# Antibody Fv design against a Clostridium DUF5348 domain-containing protein

Target sequence: MIIDVNAEIDFHNIDKGDILMMANGAVWLVVHDDIYFRGVDLTNNRVEDYEDNFPTPYGLCIHLEATEECKIIRHIASNDLILTIAE

Starting Fv, with heavy (HC) and light (LC) chains each numbered sequentially: VH: QVQLQESGPGLVKPSETLSLTCSISGVSVSKGYLSWIRQSPGKGLEWIGYIYRSRATLYNPSLKSRLTISVDTSKNQFSLKITSVTAADTAVYYCASSDRSYNKALAYWGQGTPVTVSS VL: EIVLTQSPATLSVSPGGRASLSCRASQSIDIFLSWYQQKPGQAPRLVIYGASNRATDISPRFSGSRSGTDFNLTISRMQSGDFAVYFCQQAYDEMLTFGQGTKLEIK

In silico complex, binder last:
Amino acid sequence: MIIDVNAEIDFHNIDKGDILMMANGAVWLVVHDDIYFRGVDLTNNRVEDYEDNFPTPYGLCIHLEATEECKIIRHIASNDLILTIAE
Amino acid sequence: QVQLQESGPGLVKPSETLSLTCSISGVSVSKGYLSWIRQSPGKGLEWIGYIYRSRATLYNPSLKSRLTISVDTSKNQFSLKITSVTAADTAVYYCASSDRSYNKALAYWGQGTPVTVSS
Amino acid sequence: EIVLTQSPATLSVSPGGRASLSCRASQSIDIFLSWYQQKPGQAPRLVIYGASNRATDISPRFSGSRSGTDFNLTISRMQSGDFAVYFCQQAYDEMLTFGQGTKLEIK
Repeated sequence: MIIDVNAEIDFHNIDKGDILMMANGAVWLVVHDDIYFRGVDLTNNRVEDYEDNFPTPYGLCIHLEATEECKIIRHIASNDLILTIAE
Repeated sequence: QVQLQESGPGLVKPSETLSLTCSISGVSVSKGYLSWIRQSPGKGLEWIGYIYRSRATLYNPSLKSRLTISVDTSKNQFSLKITSVTAADTAVYYCASSDRSYNKALAYWGQGTPVTVSS
Repeated sequence: EIVLTQSPATLSVSPGGRASLSCRASQSIDIFLSWYQQKPGQAPRLVIYGASNRATDISPRFSGSRSGTDFNLTISRMQSGDFAVYFCQQAYDEMLTFGQGTKLEIK
């Protein structure tokens, strides 16, 4: 059975605390800094030096796809995340 | 110093394609938001679309099916095409760019180029 | 879509007077509103960004303010070069929108 896989992630549903996974394997944490949304690169453990400011997560997502040169392929809501400390 | 200048034909026949180019100096076409805006008699300013960091485009939904915005990084230019034009596309067309300090506010504007759609 | 409604459509002010122009957003846009001045035959010029910050080289006679979704541009001690059309523009959403404009004319 072939299911339509053309559904795209709705960037309007993204909020602070959420995880975004890029097609290239990069993993980003969405944060809110003052009045702007920003990304924390969890793959490389850095905050990107932003040239532009993003009042909405939609704008941040466009920025991430432009700079990573690939699509966001997975959105994980913050409520679905558990931080575990390994022994 | 950032400077933008529009160029292209001032007269376009109905049903044909309007094609404009914006030449940019003082900033790379690969940075920030580069927008096309138009202004027609009886209407205010209408945002047509932008290209972000020479890669991501977003178009005004009312025009989306007829629009293409593209970039030529080697010439530091970006372009607008609108297909199947009608008299409603008669306007002064502006290119504009953001500045990092102003977010998506349009800090720099070209002088504008009038385009008339007429037989 | 975020709609910006400007009022009044036309405002008449004597030279040396004070003008107050209104822009109302159809939803919250936080501080992400800009004001532009456009003189006849010229491109728009950025005057105010972030609701209340003057752009480079803009006279302190221009000030912007916000109350909720209501934004105002105030121009004191009106000079001849201030009589123009003023547009507000939201920079919150990815789709950019402009108000319909307020013409500020000499009384």

All structures and binding effects here were computed rather than measured, and may be mistaken.

## Mutant 1

HC Arg100His + HC Lys104Arg was predicted to improve binding and became the parent sequence. The starting Fv could not be placed reliably on the target. Now, in CDR-H3, His100 lay against target Asn53 and Phe54, and Arg104 grazed target Pro55. A compact ring may suit this loop better than a long cation, though either swap could have been responsible.

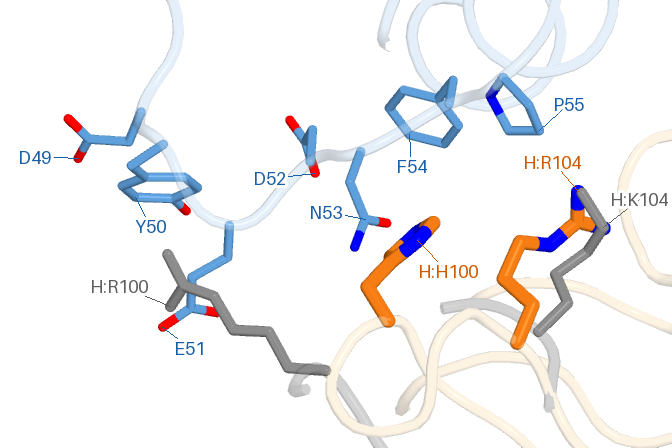
HC Arg100His + HC Lys104Arg near target Asn53, Phe54 and Pro55, with old side chains gray, new ones orange and target residues blue. The close-ups each come from a single predicted structure, whose polar contacts are dashed; the text counts only contacts that most of the models share.

## Mutant 2

HC Tyr52Phe + HC Ala56Met ranked level with the parent sequence, which was kept. In CDR-H2, Tyr52 had rested on target helix residues Ile62, His63 and Ala66, hydrogen-bonding to His63. Phe, lacking the hydroxyl, kept only its packing against His63. Met56 covered all three residues and HC Tyr33 picked up a hydrogen bond to His63, perhaps compensating.

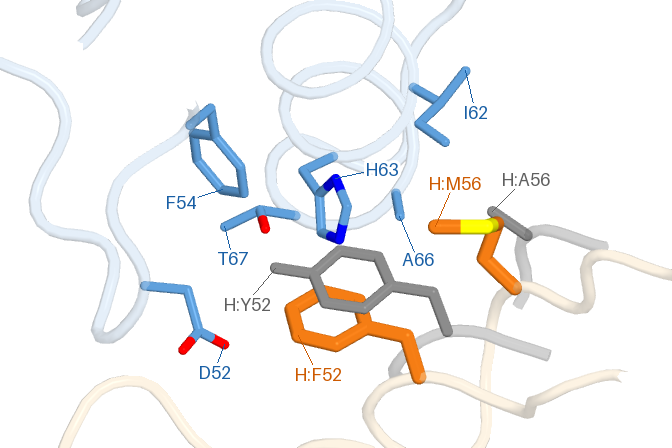
HC Tyr52Phe + HC Ala56Met beside target Ile62, His63 and Ala66.

## Mutant 3

With HC His100Leu + LC Ile31Phe + LC Tyr92His, computed binding fell sharply. No dependable complex emerged. The swaps had altered three contacts at once: His100 with target Asn53 and Phe54, Ile31 with target Ile35, and Tyr92 with target Pro55 and Thr56.

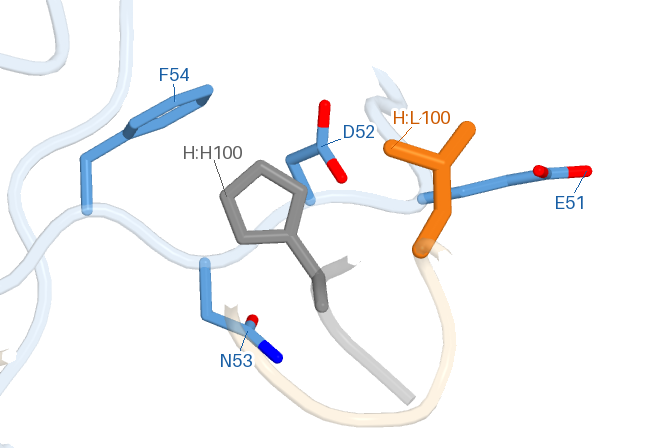
HC His100Leu near target Asn53 and Phe54.

## Mutant 4

HC Tyr52Glu + LC Tyr92Phe ranked worse, and its placement was uncertain. Glu replaced the ring lying on the target helix with a charge, probably a poor match for target Ile62 and Ala66. Phe92 also lacked the hydroxyl of a tyrosine that had touched target Pro55 and Thr56, so the cause was not isolated.

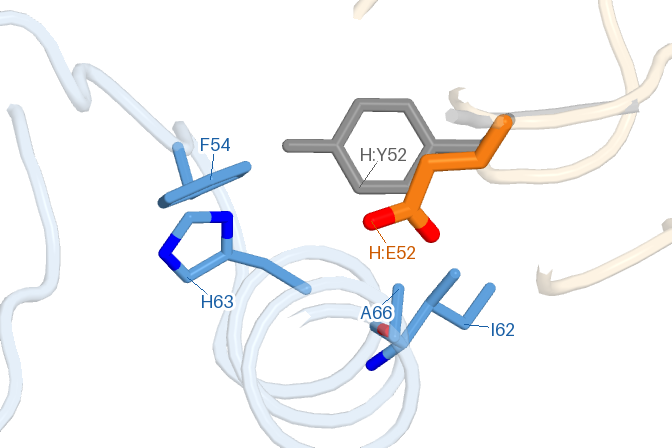
HC Tyr52Glu, overlaid on the parent pose, with target Ile62, His63 and Ala66.

## Mutant 5

HC Tyr50Arg + HC Arg53Asn + HC Ala56Val left computed binding essentially unchanged and was not adopted. Arg50 and Asn53 gave up their predecessors' contacts with target Ile62 and Thr67, and HC Tyr52 lost its hydrogen bond to target His63. Possibly offsetting this, Val56 settled against target His63 and Ala66, and HC Arg104 hydrogen-bonded to the target Asn53 backbone.

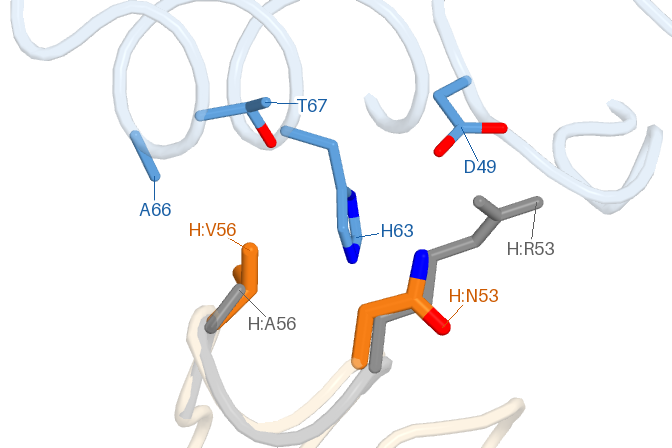
HC Ala56Val + HC Arg53Asn near target His63, Ala66 and Thr67, with the old binder overlaid on the new pose.

## Mutant 6

HC Asn103Pro + LC Phe32Tyr was predicted to impair binding severely, leaving no credible pose. Phe32 had sat against target Ile35, Tyr36 and Pro55, where an added hydroxyl might be awkward to bury. Equally, proline might have distorted CDR-H3 where Asn103 had brushed target Tyr36.

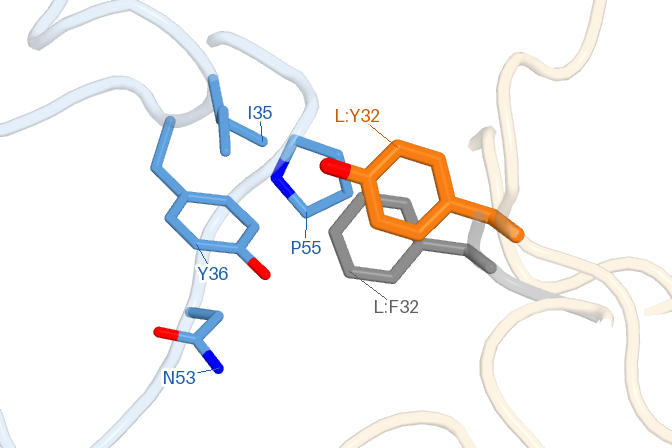
LC Phe32Tyr beside target Ile35, Tyr36 and Pro55.

## Mutant 7

On introducing HC Asn103Tyr + LC Ile31Leu, the modelled interface deteriorated badly and the Fv no longer docked convincingly. A ring at 103 may have crowded target Tyr36, while Leu shifted the branching of the side chain that met target Ile35.

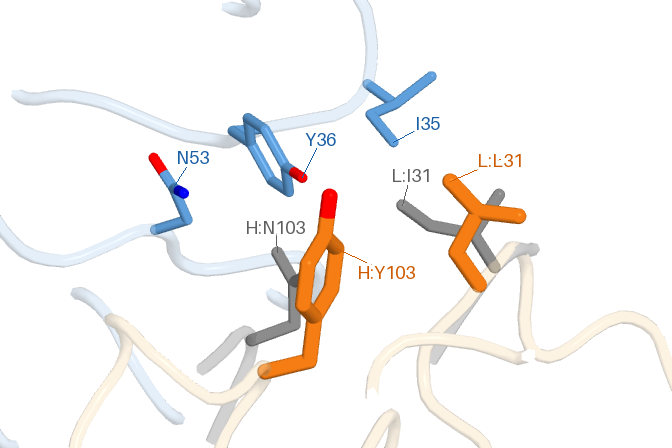
HC Asn103Tyr + LC Ile31Leu near target Ile35 and Tyr36.

## Mutant 8

LC Ala91Pro + LC Glu94Asp raised computed binding, and both swaps were carried forward. In CDR-L3, Glu94 had stretched across target Tyr58, Gly59 and Ile62. The shorter Asp kept Tyr58 and hydrogen-bonded to the Gly59 backbone, a plausible fit for a carboxylate near the start of a helix. Pro91, like Ala, only skimmed target Pro55 but may have stiffened the loop. HC Arg104 also closed onto Pro55.

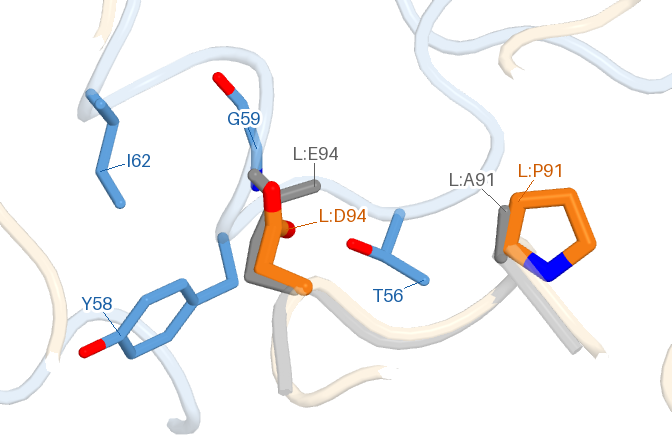
LC Glu94Asp + LC Ala91Pro near target Thr56, Tyr58, Gly59 and Ile62.

## Mutant 9

HC Arg53Tyr + HC Arg104Lys ranked far below the new parent sequence, with no trustworthy pose. Arg53 had formed a salt bridge with target Asp52, which Tyr cannot do, and had leaned on target Thr67. Arg104 had lain against target Pro55. Lys104 was also present in the poorly placed starting Fv, hinting that charge alone was insufficient there.

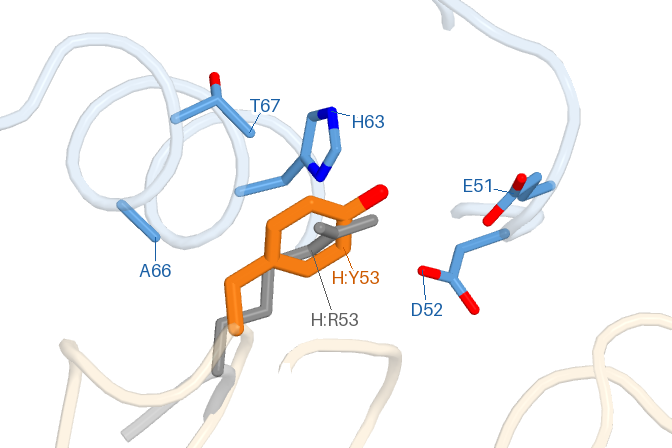
HC Arg53Tyr near target Asp52 and Thr67.

## Mutant 10

Computed binding dropped steeply for HC Tyr50Met + HC Asn103Trp + LC Asp30Gln, and the pose became unreliable. In the parent sequence, Asn103 hydrogen-bonded to target Tyr36, Asp30 touched target Ile35, and Tyr50 just reached target Ile62. As in mutant 7, an aromatic at 103 may have been too bulky, although the other swaps clouded that reading.

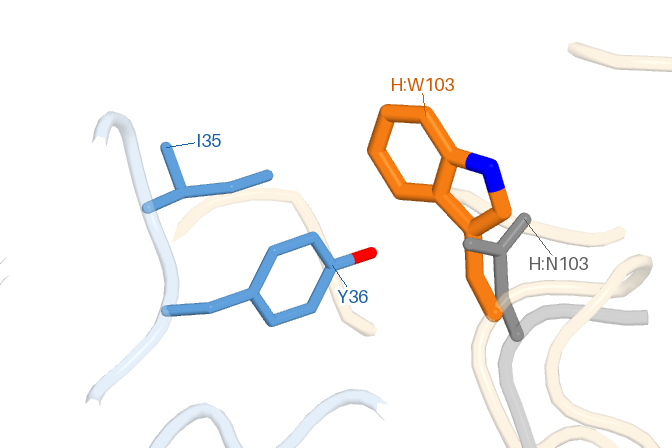
HC Asn103Trp near target Ile35 and Tyr36.

## Mutant 11

With HC Asn103Leu + LC Phe32Trp + LC Met95Phe, the modelled interface improved, making this the parent sequence. The larger Trp32 ring kept target Ile35, Tyr36 and Pro55 and extended to target Asn53. Phe95 reached target Tyr58, where Met had made no lasting contact. Leu103 gave up the hydrogen bond to Tyr36 for a light touch, so that bond appeared dispensable. HC Arg104 gained a hydrogen bond to the Asn53 backbone. The added aromatic surface probably helped, but no swap was tested alone.

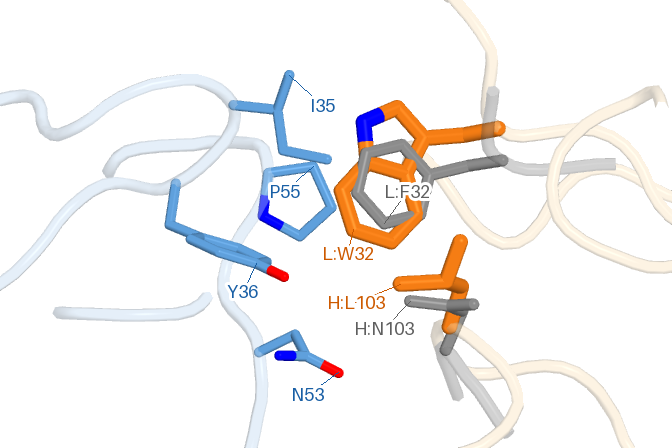
LC Phe32Trp + HC Asn103Leu beside target Ile35, Tyr36, Asn53 and Pro55.

## Mutant 12

HC Tyr33Lys + HC Tyr52Trp lowered computed binding. Lys33 formed a salt bridge with target Asp52, as did HC Arg104, but HC Arg53 lost its own and HC Lys31 lost one with target Glu51. Trp52 met target Tyr50, His63 and Thr67 without the hydrogen bonds Tyr had made to Asp52 and His63. The new charge pairs apparently did not repay the rearrangement.

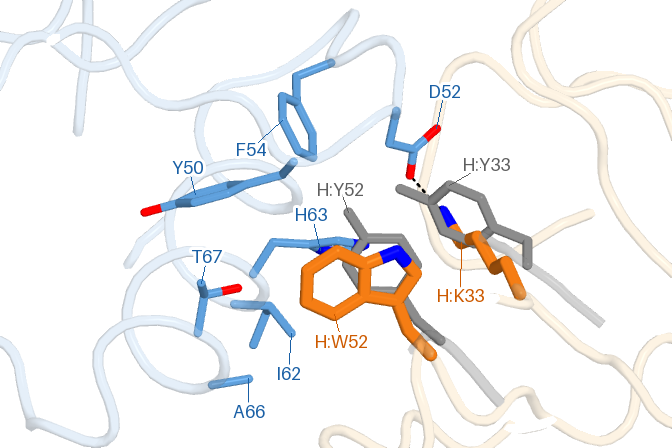
HC Tyr52Trp + HC Tyr33Lys near target Tyr50, Asp52, His63 and Thr67.

## Mutant 13

HC Ser98Thr + HC Tyr102Arg made little difference to predicted binding, so the parent sequence stayed. Neither CDR-H3 position engaged the target consistently before or after, which probably explained the tolerance. HC His100 lost its hydrogen bond to the target Glu51 backbone at no evident cost.

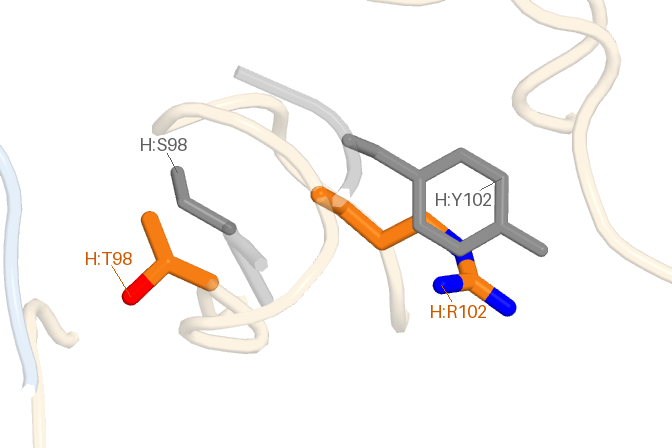
HC Ser98Thr + HC Tyr102Arg, with no target residue close enough to draw.

## Mutant 14

HC Arg55Lys + LC Trp32Leu ranked much worse. Lys55 preserved both the salt bridge with target Glu69 and the contact with target Ala66. Leu32, however, held only target Ile35 and Pro55, abandoning Tyr36 and Asn53, and LC Asp94 slipped off target Tyr58. Losing the broad ring was therefore the likelier cause.

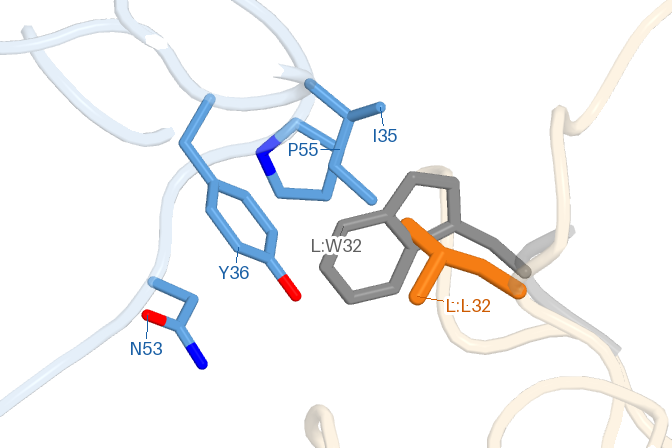
LC Trp32Leu beside target Ile35, Tyr36, Asn53 and Pro55.

## Mutant 15

HC Tyr33Leu + HC Arg104Tyr was predicted to impair binding greatly, and no convincing complex formed. Tyr33 had only brushed target Asp52 to Phe54, whereas Arg104 had hydrogen-bonded to the target Asn53 backbone and lain along Asn53 and Pro55. Tyr probably could not reproduce the reach and geometry of that guanidinium group.

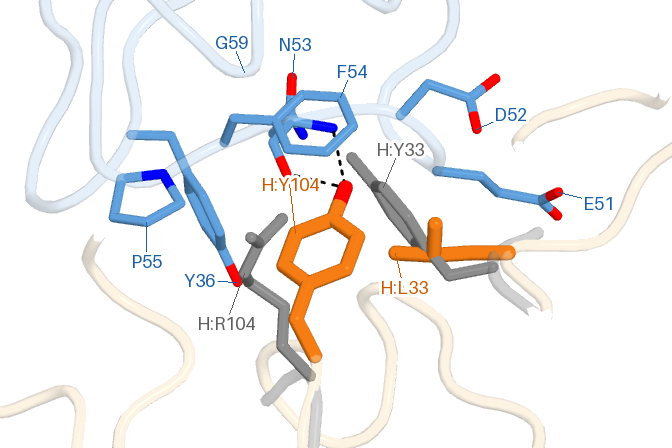
HC Arg104Tyr + HC Tyr33Leu near target Asp52, Asn53, Phe54 and Pro55.

## Mutant 16

For HC Tyr50Trp + LC Ile31Leu, computed binding went down. Trp50 made fuller contact with target Ile62 than Tyr had, and Leu31 still met target Ile35, so the contacts did not explain the decline. Leu31 had also appeared in mutant 7, suggesting a preference for Ile.

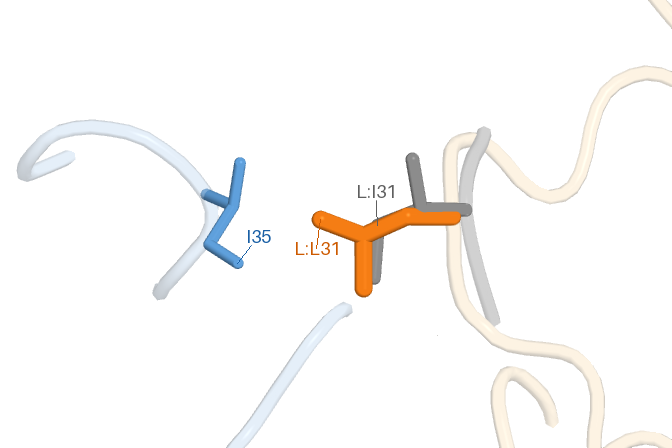
LC Ile31Leu beside target Ile35.

## The final design and what the target favors

Mutant 11, which included the swaps from mutants 1 and 8, was the best overall. It ranked far above the start, with a moderately confident predicted interface.

Final sequence: VH: QVQLQESGPGLVKPSETLSLTCSISGVSVSKGYLSWIRQSPGKGLEWIGYIYRSRATLYNPSLKSRLTISVDTSKNQFSLKITSVTAADTAVYYCASSDHSYLRALAYWGQGTPVTVSS VL: EIVLTQSPATLSVSPGGRASLSCRASQSIDIWLSWYQQKPGQAPRLVIYGASNRATDISPRFSGSRSGTDFNLTISRMQSGDFAVYFCQQPYDDFLTFGQGTKLEIK

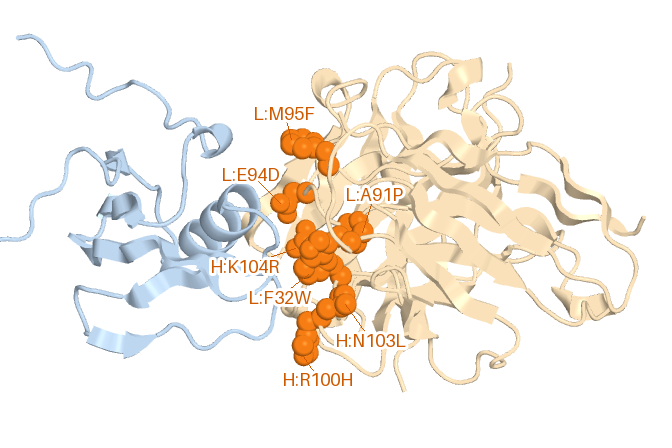
The final complex, with the target pale blue, the binder pale orange and side chains that differ from the start as orange spheres.

On the light chain, the predictions favored a broad aromatic, Trp, at LC 32 over target Ile35, Tyr36, Asn53 and Pro55, with Ile beside it at LC 31. They also favored Tyr at LC 92 against target Pro55 and Thr56, Asp at LC 94 for the target Gly59 backbone, and Phe at LC 95 against target Tyr58.

On the heavy chain, they favored His100 and Arg104, which hydrogen-bonded to the target backbone at Glu51 and Asn53. HC Tyr52 and Leu58 covered the target helix, while HC Lys31, Arg53 and Arg55 supplied positive partners for target Glu51, Asp52 and Glu69, respectively.

The predictions argued against Pro or aromatics at HC 103, Lys or Tyr at HC 104, Glu or Trp at HC 52, Leu or Phe at LC 31, and Leu or Tyr at LC 32. Because swaps always came in groups, these preferences remain inferences.